Changing a nanobody against an OmpA family protein

The target, a bacterial OmpA family protein or one domain of it: MDGGHLIEGHTDNVGNPVSNQQLSEKRAQSVKDWLVISSNVPEGRFEVKGLGDTKPIADNQTEDGKAKNRRVEIILIPSATQ

The starting nanobody: QVQLQESGGGLVQAGGSLRLSCAVSGSVSSIINAGWYRQAPGKQREFVASINFNGNTNYRDSVKGRFTISRDNAKNTVYLQMNSLKPEDTAVYYCNAFVILSGNSLIFYEYWGQGTQVTVSS

Folding the sequences together gives this model.
Amino acid sequence: MDGGHLIEGHTDNVGNPVSNQQLSEKRAQSVKDWLVISSNVPEGRFEVKGLGDTKPIADNQTEDGKAKNRRVEIILIPSATQ
Amino acid sequence: QVQLQESGGGLVQAGGSLRLSCAVSGSVSSIINAGWYRQAPGKQREFVASINFNGNTNYRDSVKGRFTISRDNAKNTVYLQMNSLKPEDTAVYYCNAFVILSGNSLIFYEYWGQGTQVTVSS
Repeated sequence: MDGGHLIEGHTDNVGNPVSNQQLSEKRAQSVKDWLVISSNVPEGRFEVKGLGDTKPIADNQTEDGKAKNRRVEIILIPSATQ
Repeated sequence: QVQLQESGGGLVQAGGSLRLSCAVSGSVSSIINAGWYRQAPGKQREFVASINFNGNTNYRDSVKGRFTISRDNAKNTVYLQMNSLKPEDTAVYYCNAFVILSGNSLIFYEYWGQGTQVTVSS
């Protein structure tokens, strides 16, 4: 299995950007830790990034939108050629 | 939709005990991390306790030895046993959970409950 997993952490827009960046990275690391234990994917197949509040997927002006932005995403990077 | 519902709050005399429950409902596959926070009037919300997927716990120093967080995975419920309560523990208690939804293994979400009032009289 040559593919990889990018784990990206995200926050809503509450708080300051530096704290949100750090929080999002810690959340992504927690997901990595859980995946290593709950799957048979080696730790080295995961890359962790915190993106803070810079990549919203919903409206940060509503509570429902903020809730959707408070997330960690796993992005599968297929092994096309190596 | 995932909802977190706290219960078990109320009025109690100093030295007493309460057990808070946080029921996680909806299409949840797993709870990665869950915790309790509290907010007294005019103060910032503060961390109380957390429990992760492997059972490891963390506590705010001022509650260590008096409060115990636990979880029942079969019921998707998180508990906070609060013993030796003090007037300083008076606050609205909120649970949160960082979860993965059923049928979607690629996105993890953080949810919060609405809060339950705990009042400790002297």

Numbering runs sequentially along each chain, with no antibody scheme. All structures and outcomes here are computed, and none has been tested by experiment.

The site spans a target helix carrying Arg27, Val31 and Trp34 and a strand running from Arg71 to Ile74. The binder's CDR1 and CDR2 loops meet the helix, while CDR3 lies against both and forms backbone hydrogen bonds along the strand. Each step changes the parent sequence, the best design so far, and is compared with it.

Q: What happens with tyrosine in place of the binder's Phe53 and isoleucine in place of Tyr109? Phe53 rests on target Asp33, Trp34 and Ile37, and Tyr109 on target Lys68 and Arg71.

A: Predicted affinity decreases sharply, and the parent stays. No reliable pose emerges, so either the added hydroxyl or the lost ring could be responsible.

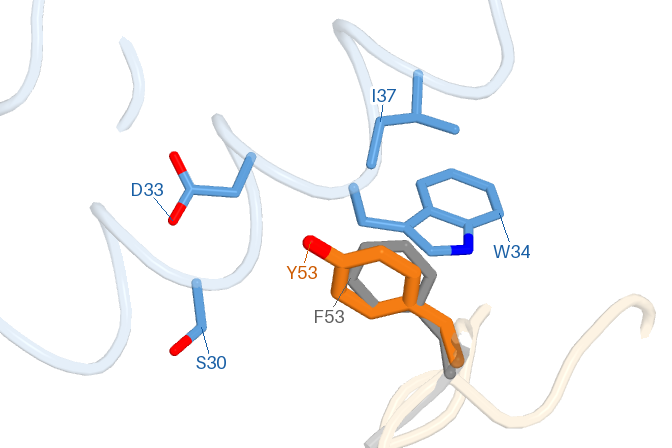
Tyrosine in place of Phe53, with the old side chain gray, the new one orange, and target Asp33, Trp34 and Ile37 blue. Throughout, dashed lines are the polar contacts of just the one model drawn; some don't hold up in repeat predictions, and the text doesn't count them.

Q: What about tyrosine in place of the binder's Ile32 and aspartate in place of Phe108? Both original residues touch target Trp34, and Phe108 also meets target Val31, Val72 and Ile74.

A: The calculation strongly disfavors the pair, leaving the pose uncertain. A charge among hydrophobic neighbors is probably costly, though the bulkier tyrosine may contribute.

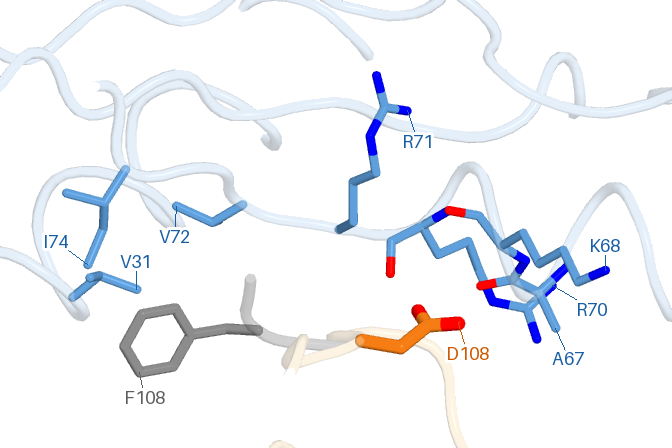
Aspartate in place of Phe108, overlaid on the parent's pose near target Val31, Val72 and Ile74.

Q: Suppose aspartate in place of Phe108 comes with tryptophan in place of the binder's Glu110, which forms a salt bridge with target Arg27?

A: This too is a large predicted loss, without a dependable pose. The changes remove both a hydrophobic ring and a charge partner, and either could matter.

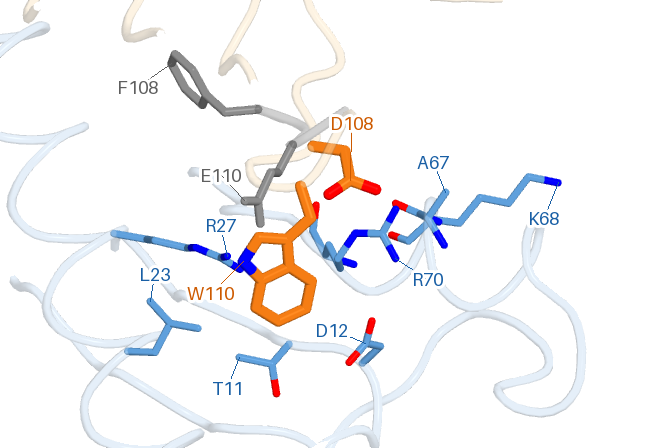
Aspartate in place of Phe108 and tryptophan in place of Glu110, overlaid on the parent's pose near target Arg27 and Arg70.

Q: How does the binder fare with threonine in place of Ser30 and aspartate in place of Ile107? Ser30 grazes target Trp34, and Ile107 brushes target Arg71, Val72 and Glu73.

A: It scores below the parent, and its placement is unclear. Aspartate might be repelled by target Glu73, but its effect is not isolated.

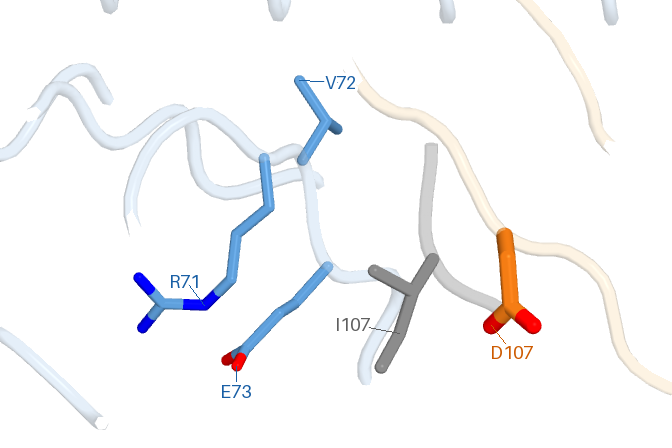
Aspartate in place of Ile107, beside target Arg71, Val72 and Glu73.

Q: What follows from methionine in place of the binder's Phe53 and glycine in place of Phe98? The first ring lies on the helix near target Trp34, and the second on target Val31 and Val72.

A: The pair is predicted to impair binding severely, so the starting sequence remains the parent. No trustworthy pose results. Glycine may leave a cavity, and flexible methionine may replace a flat ring poorly.

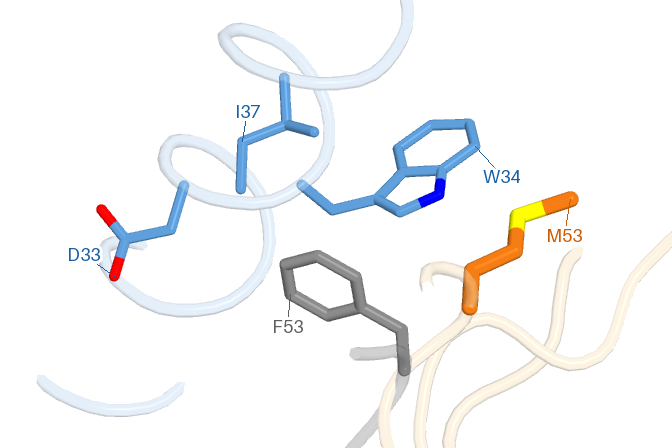
Methionine in place of Phe53, with target Asp33, Trp34 and Ile37.

Q: What about glutamate in place of the binder's Ser30 and aspartate in place of Glu110? Ser30 only skims target Trp34, while Glu110 pairs with target Arg27 and bonds to the backbone of target Arg70.

A: Predicted affinity increases, and both changes enter the parent. Glu30 lies against Trp34. Asp110 keeps the salt bridge and backbone bond, and adds packing and hydrogen bonding with Arg70. The binder's Asn96 now bonds to Arg27, and its Trp112 meets Arg70, though its Leu106 loses target Leu76. The shorter acid may draw the surfaces together, but Glu30 could share the credit.

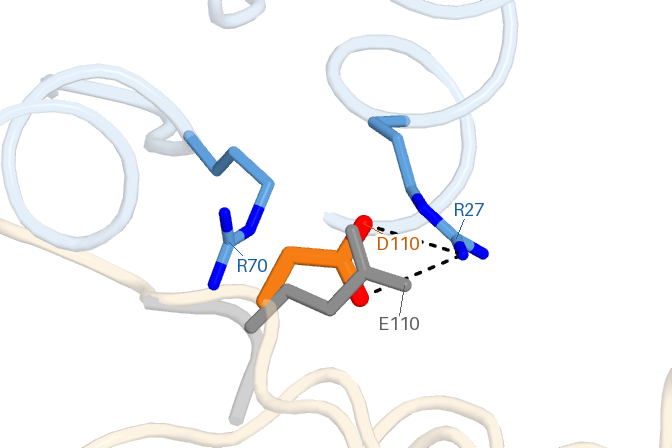
Aspartate in place of Glu110, with target Arg27 and Arg70.

Q: What happens with asparagine in place of the binder's Ser105, which grazes target Ile74, and tyrosine in place of Phe108, which sits among target Val31, Trp34, Val72 and Ile74?

A: The calculation disfavors this variant. Asn105 remains peripheral, while Tyr108 keeps its backbone bond to Val72 but stops packing against Val72 and Trp34. The hydroxyl may suit this oily patch poorly.

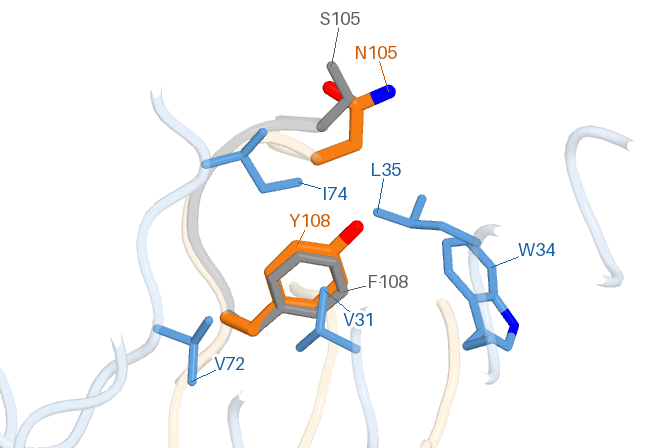
Tyrosine in place of Phe108 and asparagine in place of Ser105, near target Val31, Trp34, Val72 and Ile74.

Q: And tyrosine in place of the binder's Phe98, alone? That ring now contacts target Arg27, Val31 and Val72.

A: Predicted affinity falls steeply, with no convincing pose. Only a hydroxyl has been added, which suggests little tolerance here for extra length or polarity.

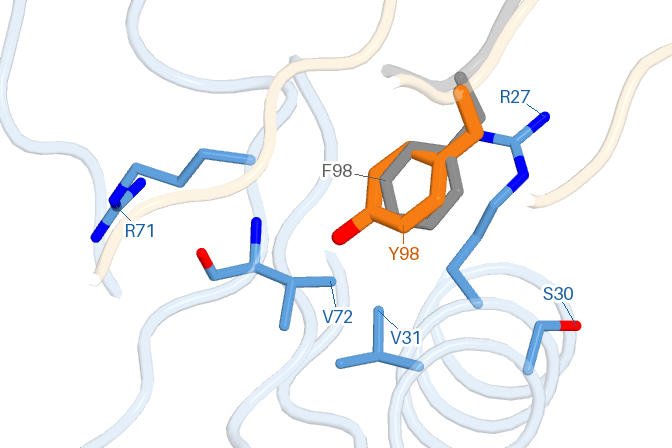
Tyrosine in place of Phe98, amid target Arg27, Val31 and Val72.

Q: What comes of tyrosine in place of the binder's Glu30, which lies on target Trp34, and serine in place of Ile107, which lightly touches target Arg71, Val72 and Glu73?

A: The result scores far below the parent. Tyr30 still meets Trp34, but Ser107 has no lasting contact, and the binder's Leu106 loses its backbone bond to target Ile74. Serine may loosen the strand pairing, as it favors extended backbones less than isoleucine does.

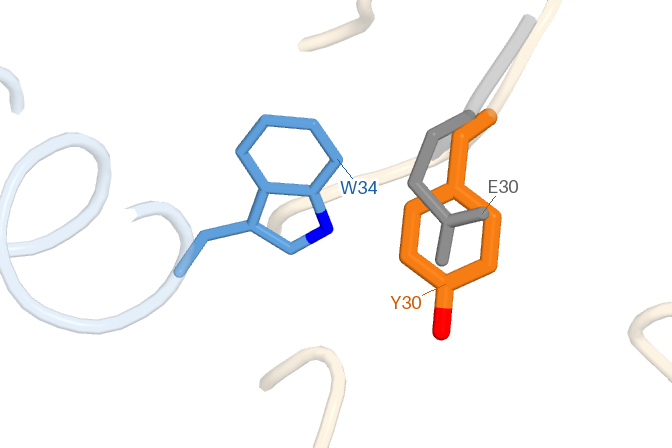
Tyrosine in place of Glu30, next to target Trp34.

Q: What about serine in place of the binder's Phe108 and phenylalanine in place of Tyr109? The former fills the patch around target Val31 and Ile74, and the latter leans on target Lys68 and Arg71.

A: A large predicted loss follows, the pose is unresolved, and the parent is kept. Removing the ring at 108 seems the likelier cause, since position 109 gives up only a hydroxyl.

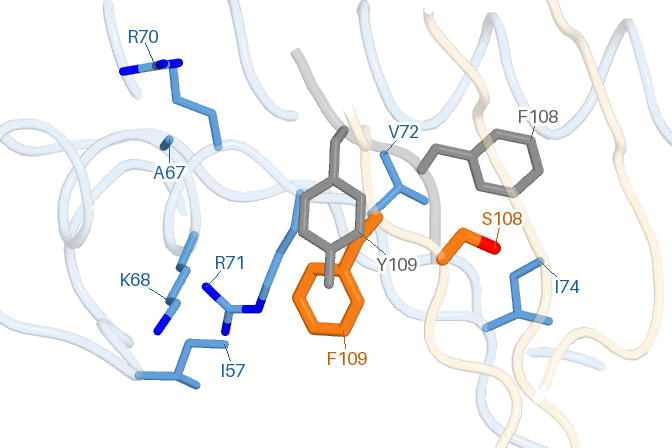
Serine in place of Phe108 and phenylalanine in place of Tyr109, near target Lys68, Arg71, Val72 and Ile74.

Q: What happens with glutamate in place of the binder's Asn58 and leucine in place of Ile100? Neither original residue holds a consistent target contact.

A: The pair is predicted to improve binding and is carried forward. Glu58 forms a salt bridge with target Lys26, and Leu100 settles against target Trp34. Each suits its partner chemically, so either or both may help.

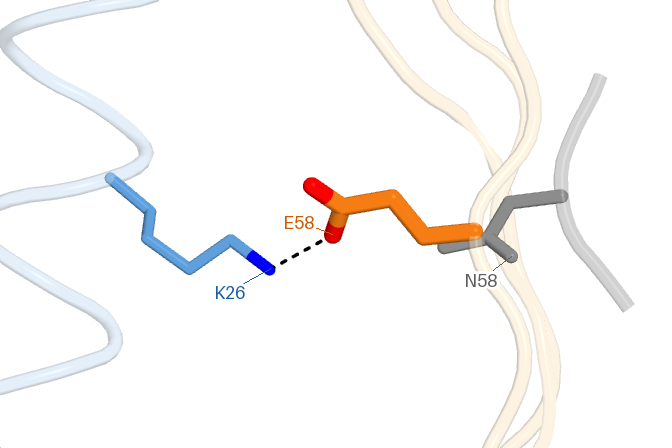
Glutamate in place of Asn58, with target Lys26.

Q: How about tyrosine in place of both Asn33 and Phe108 on the binder? Asn33 hydrogen-bonds to target Arg27, and Phe108 contacts target Val31, Trp34 and Ile74.

A: This is heavily disfavored by the calculation. Tyr108 keeps those contacts, but Tyr33 trades the hydrogen bond for packing on target Ser30. The binder's Asn96 also lets go of Arg27, and its Leu100 leaves Trp34. A disturbed network around Arg27 may explain part of the loss.

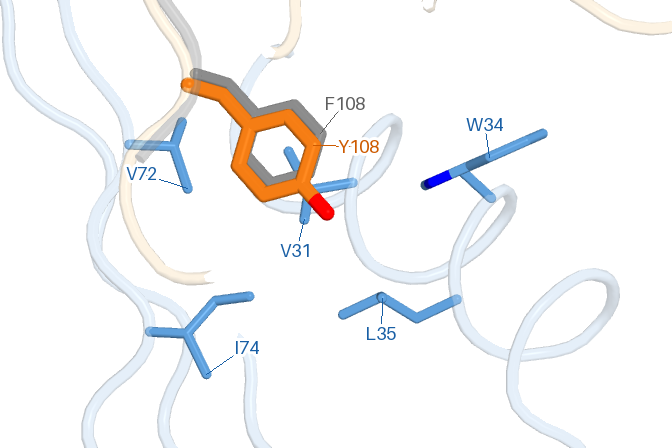
Tyrosine in place of Phe108, among target Val31, Trp34, Val72 and Ile74.

Q: What follows from valine in place of the binder's Asn96, which hydrogen-bonds to target Arg27, and leucine in place of Tyr109, which rests on target Lys68 and Arg71?

A: Predicted affinity decreases. Valine's side chain cannot hydrogen-bond and only brushes Arg27, while Leu109 keeps Arg71 but misses Lys68. The backbone bond from the binder's Leu106 to target Ile74 also disappears. These losses may add up.

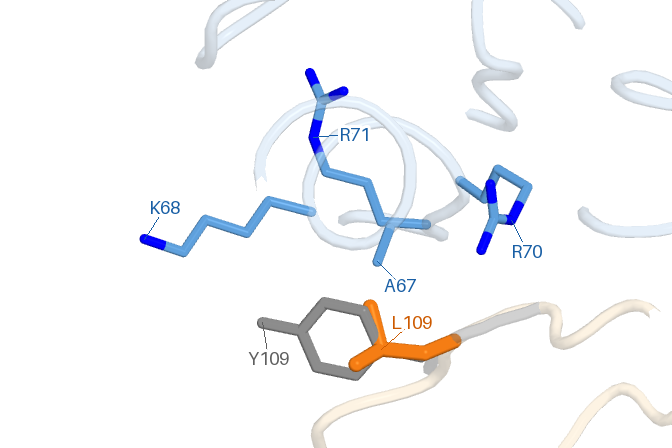
Leucine in place of Tyr109, near target Lys68 and Arg71.

Q: What about leucine in place of the binder's Glu30, beside target Trp34, and tryptophan in place of Phe98, against target Arg27, Val31 and Val72?

A: The variant scores well below the parent. Leu30 stays on Trp34, while Trp98 leaves Val31 and reaches target Arg70 and Arg71. The binder's Leu100 loses Trp34 and its Phe108 loses target Ile74, perhaps because the larger ring displaces its neighbors.

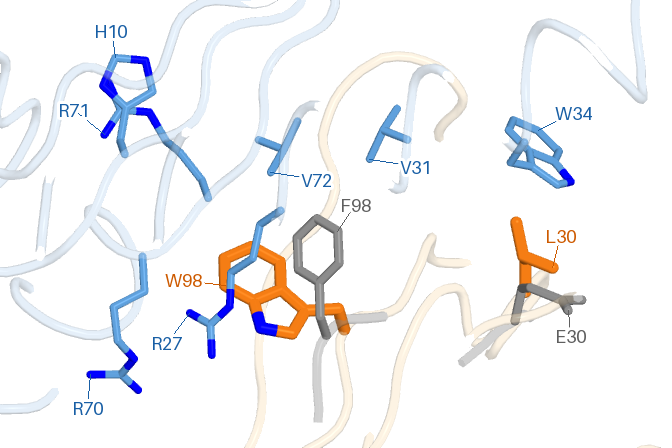
Tryptophan in place of Phe98 and leucine in place of Glu30, with target Arg27, Trp34, Arg70 and Val72.

Q: Suppose tryptophan in place of Phe98 comes instead with serine in place of the binder's Glu58, the partner of target Lys26?

A: Predicted binding again weakens greatly, and the parent stands. Ser58 makes no stable contact, and Trp98 reaches the same residues as before. The binder's Asn96 loses target Arg27, and its Asp110 switches its salt bridge from Arg27 to target Arg70. Crowding and the missing charge may both count.

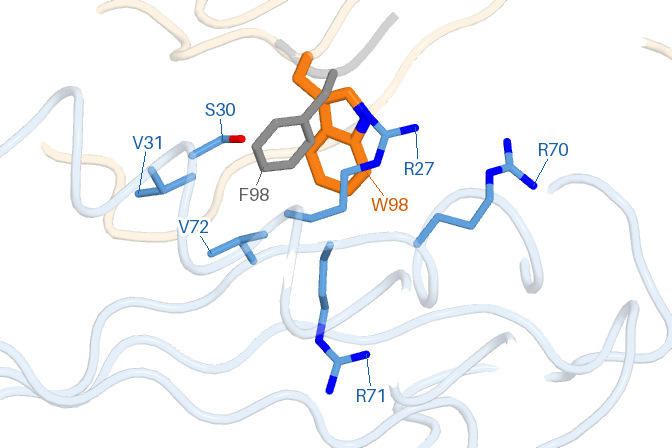
Tryptophan in place of Phe98, near target Arg27, Arg70, Arg71 and Val72.

Q: What does leucine in place of the binder's Phe98 do alone, where the ring touches target Arg27, Val31 and Val72?

A: It brings a predicted gain and joins the parent. Leu98 keeps Arg27 and Val72, while the binder's Ile32 picks up Val31. The binder's Tyr37 gains a hydrogen bond to Arg27, and its Ile107 packs against target Arg71. A smaller hydrophobic side chain apparently lets its neighbors settle closer.

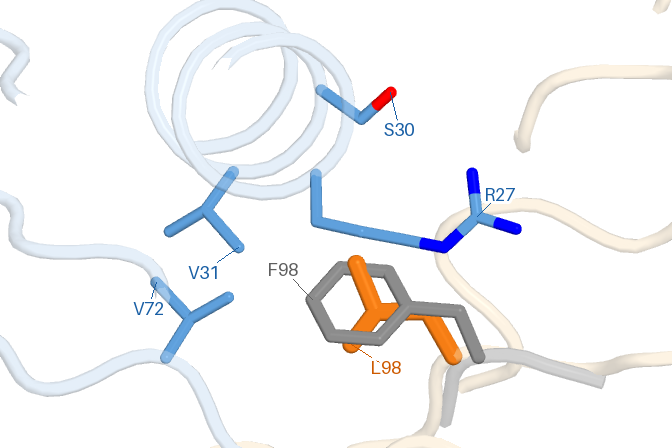
Leucine in place of Phe98, with target Arg27, Val31 and Val72.

Q: And methionine in place of the binder's Ile32, which now touches target Ser30, Val31 and Trp34?

A: The predicted loss is large, and the change is dropped. Met32 retains only Trp34, suggesting that isoleucine's compact, branched shape fits the helix more closely.

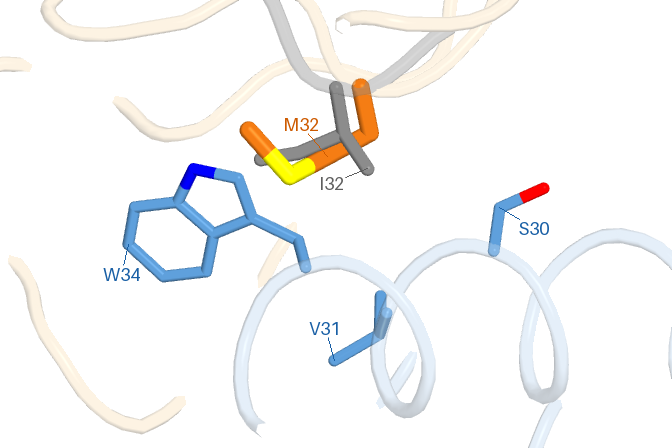
Methionine in place of Ile32, beside target Ser30, Val31 and Trp34.

The best design carries Glu30, Glu58, Leu98, Leu100 and Asp110. It scores far above the start, and its interface is predicted with confidence.

Its sequence: QVQLQESGGGLVQAGGSLRLSCAVSGSVSEIINAGWYRQAPGKQREFVASINFNGNTEYRDSVKGRFTISRDNAKNTVYLQMNSLKPEDTAVYYCNALVLLSGNSLIFYDYWGQGTQVTVSS

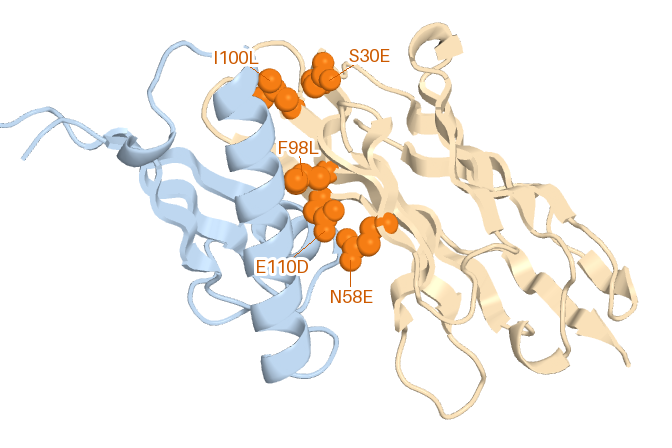
The final complex, with the target pale blue, the binder pale orange and the changed side chains as orange spheres.

The predictions favor a binder that covers target Val31, Trp34, Val72 and Ile74 with well-fitted hydrophobic side chains. Single changes support branched isoleucine at binder position 32 and leucine at 98. The favored design also has phenylalanine at 53 and 108, leucine at 100 and tyrosine at 109, with the backbone of 106, 108 and 110 bonded along the target strand and its adjoining loop.

Around that core, the calculations favor polar partners for the target's positive charges: the binder's Asp110, Asn96 and Tyr37 for Arg27, and its Glu58 for Lys26. The binder's Glu30 adds contact with target Trp34. The choices to avoid are methionine at 32 and tyrosine at 98. On the weaker evidence of paired changes, the predictions also argue against tryptophan or glycine at 98, polar side chains at 107 and 108, and removing the partners of target Arg27.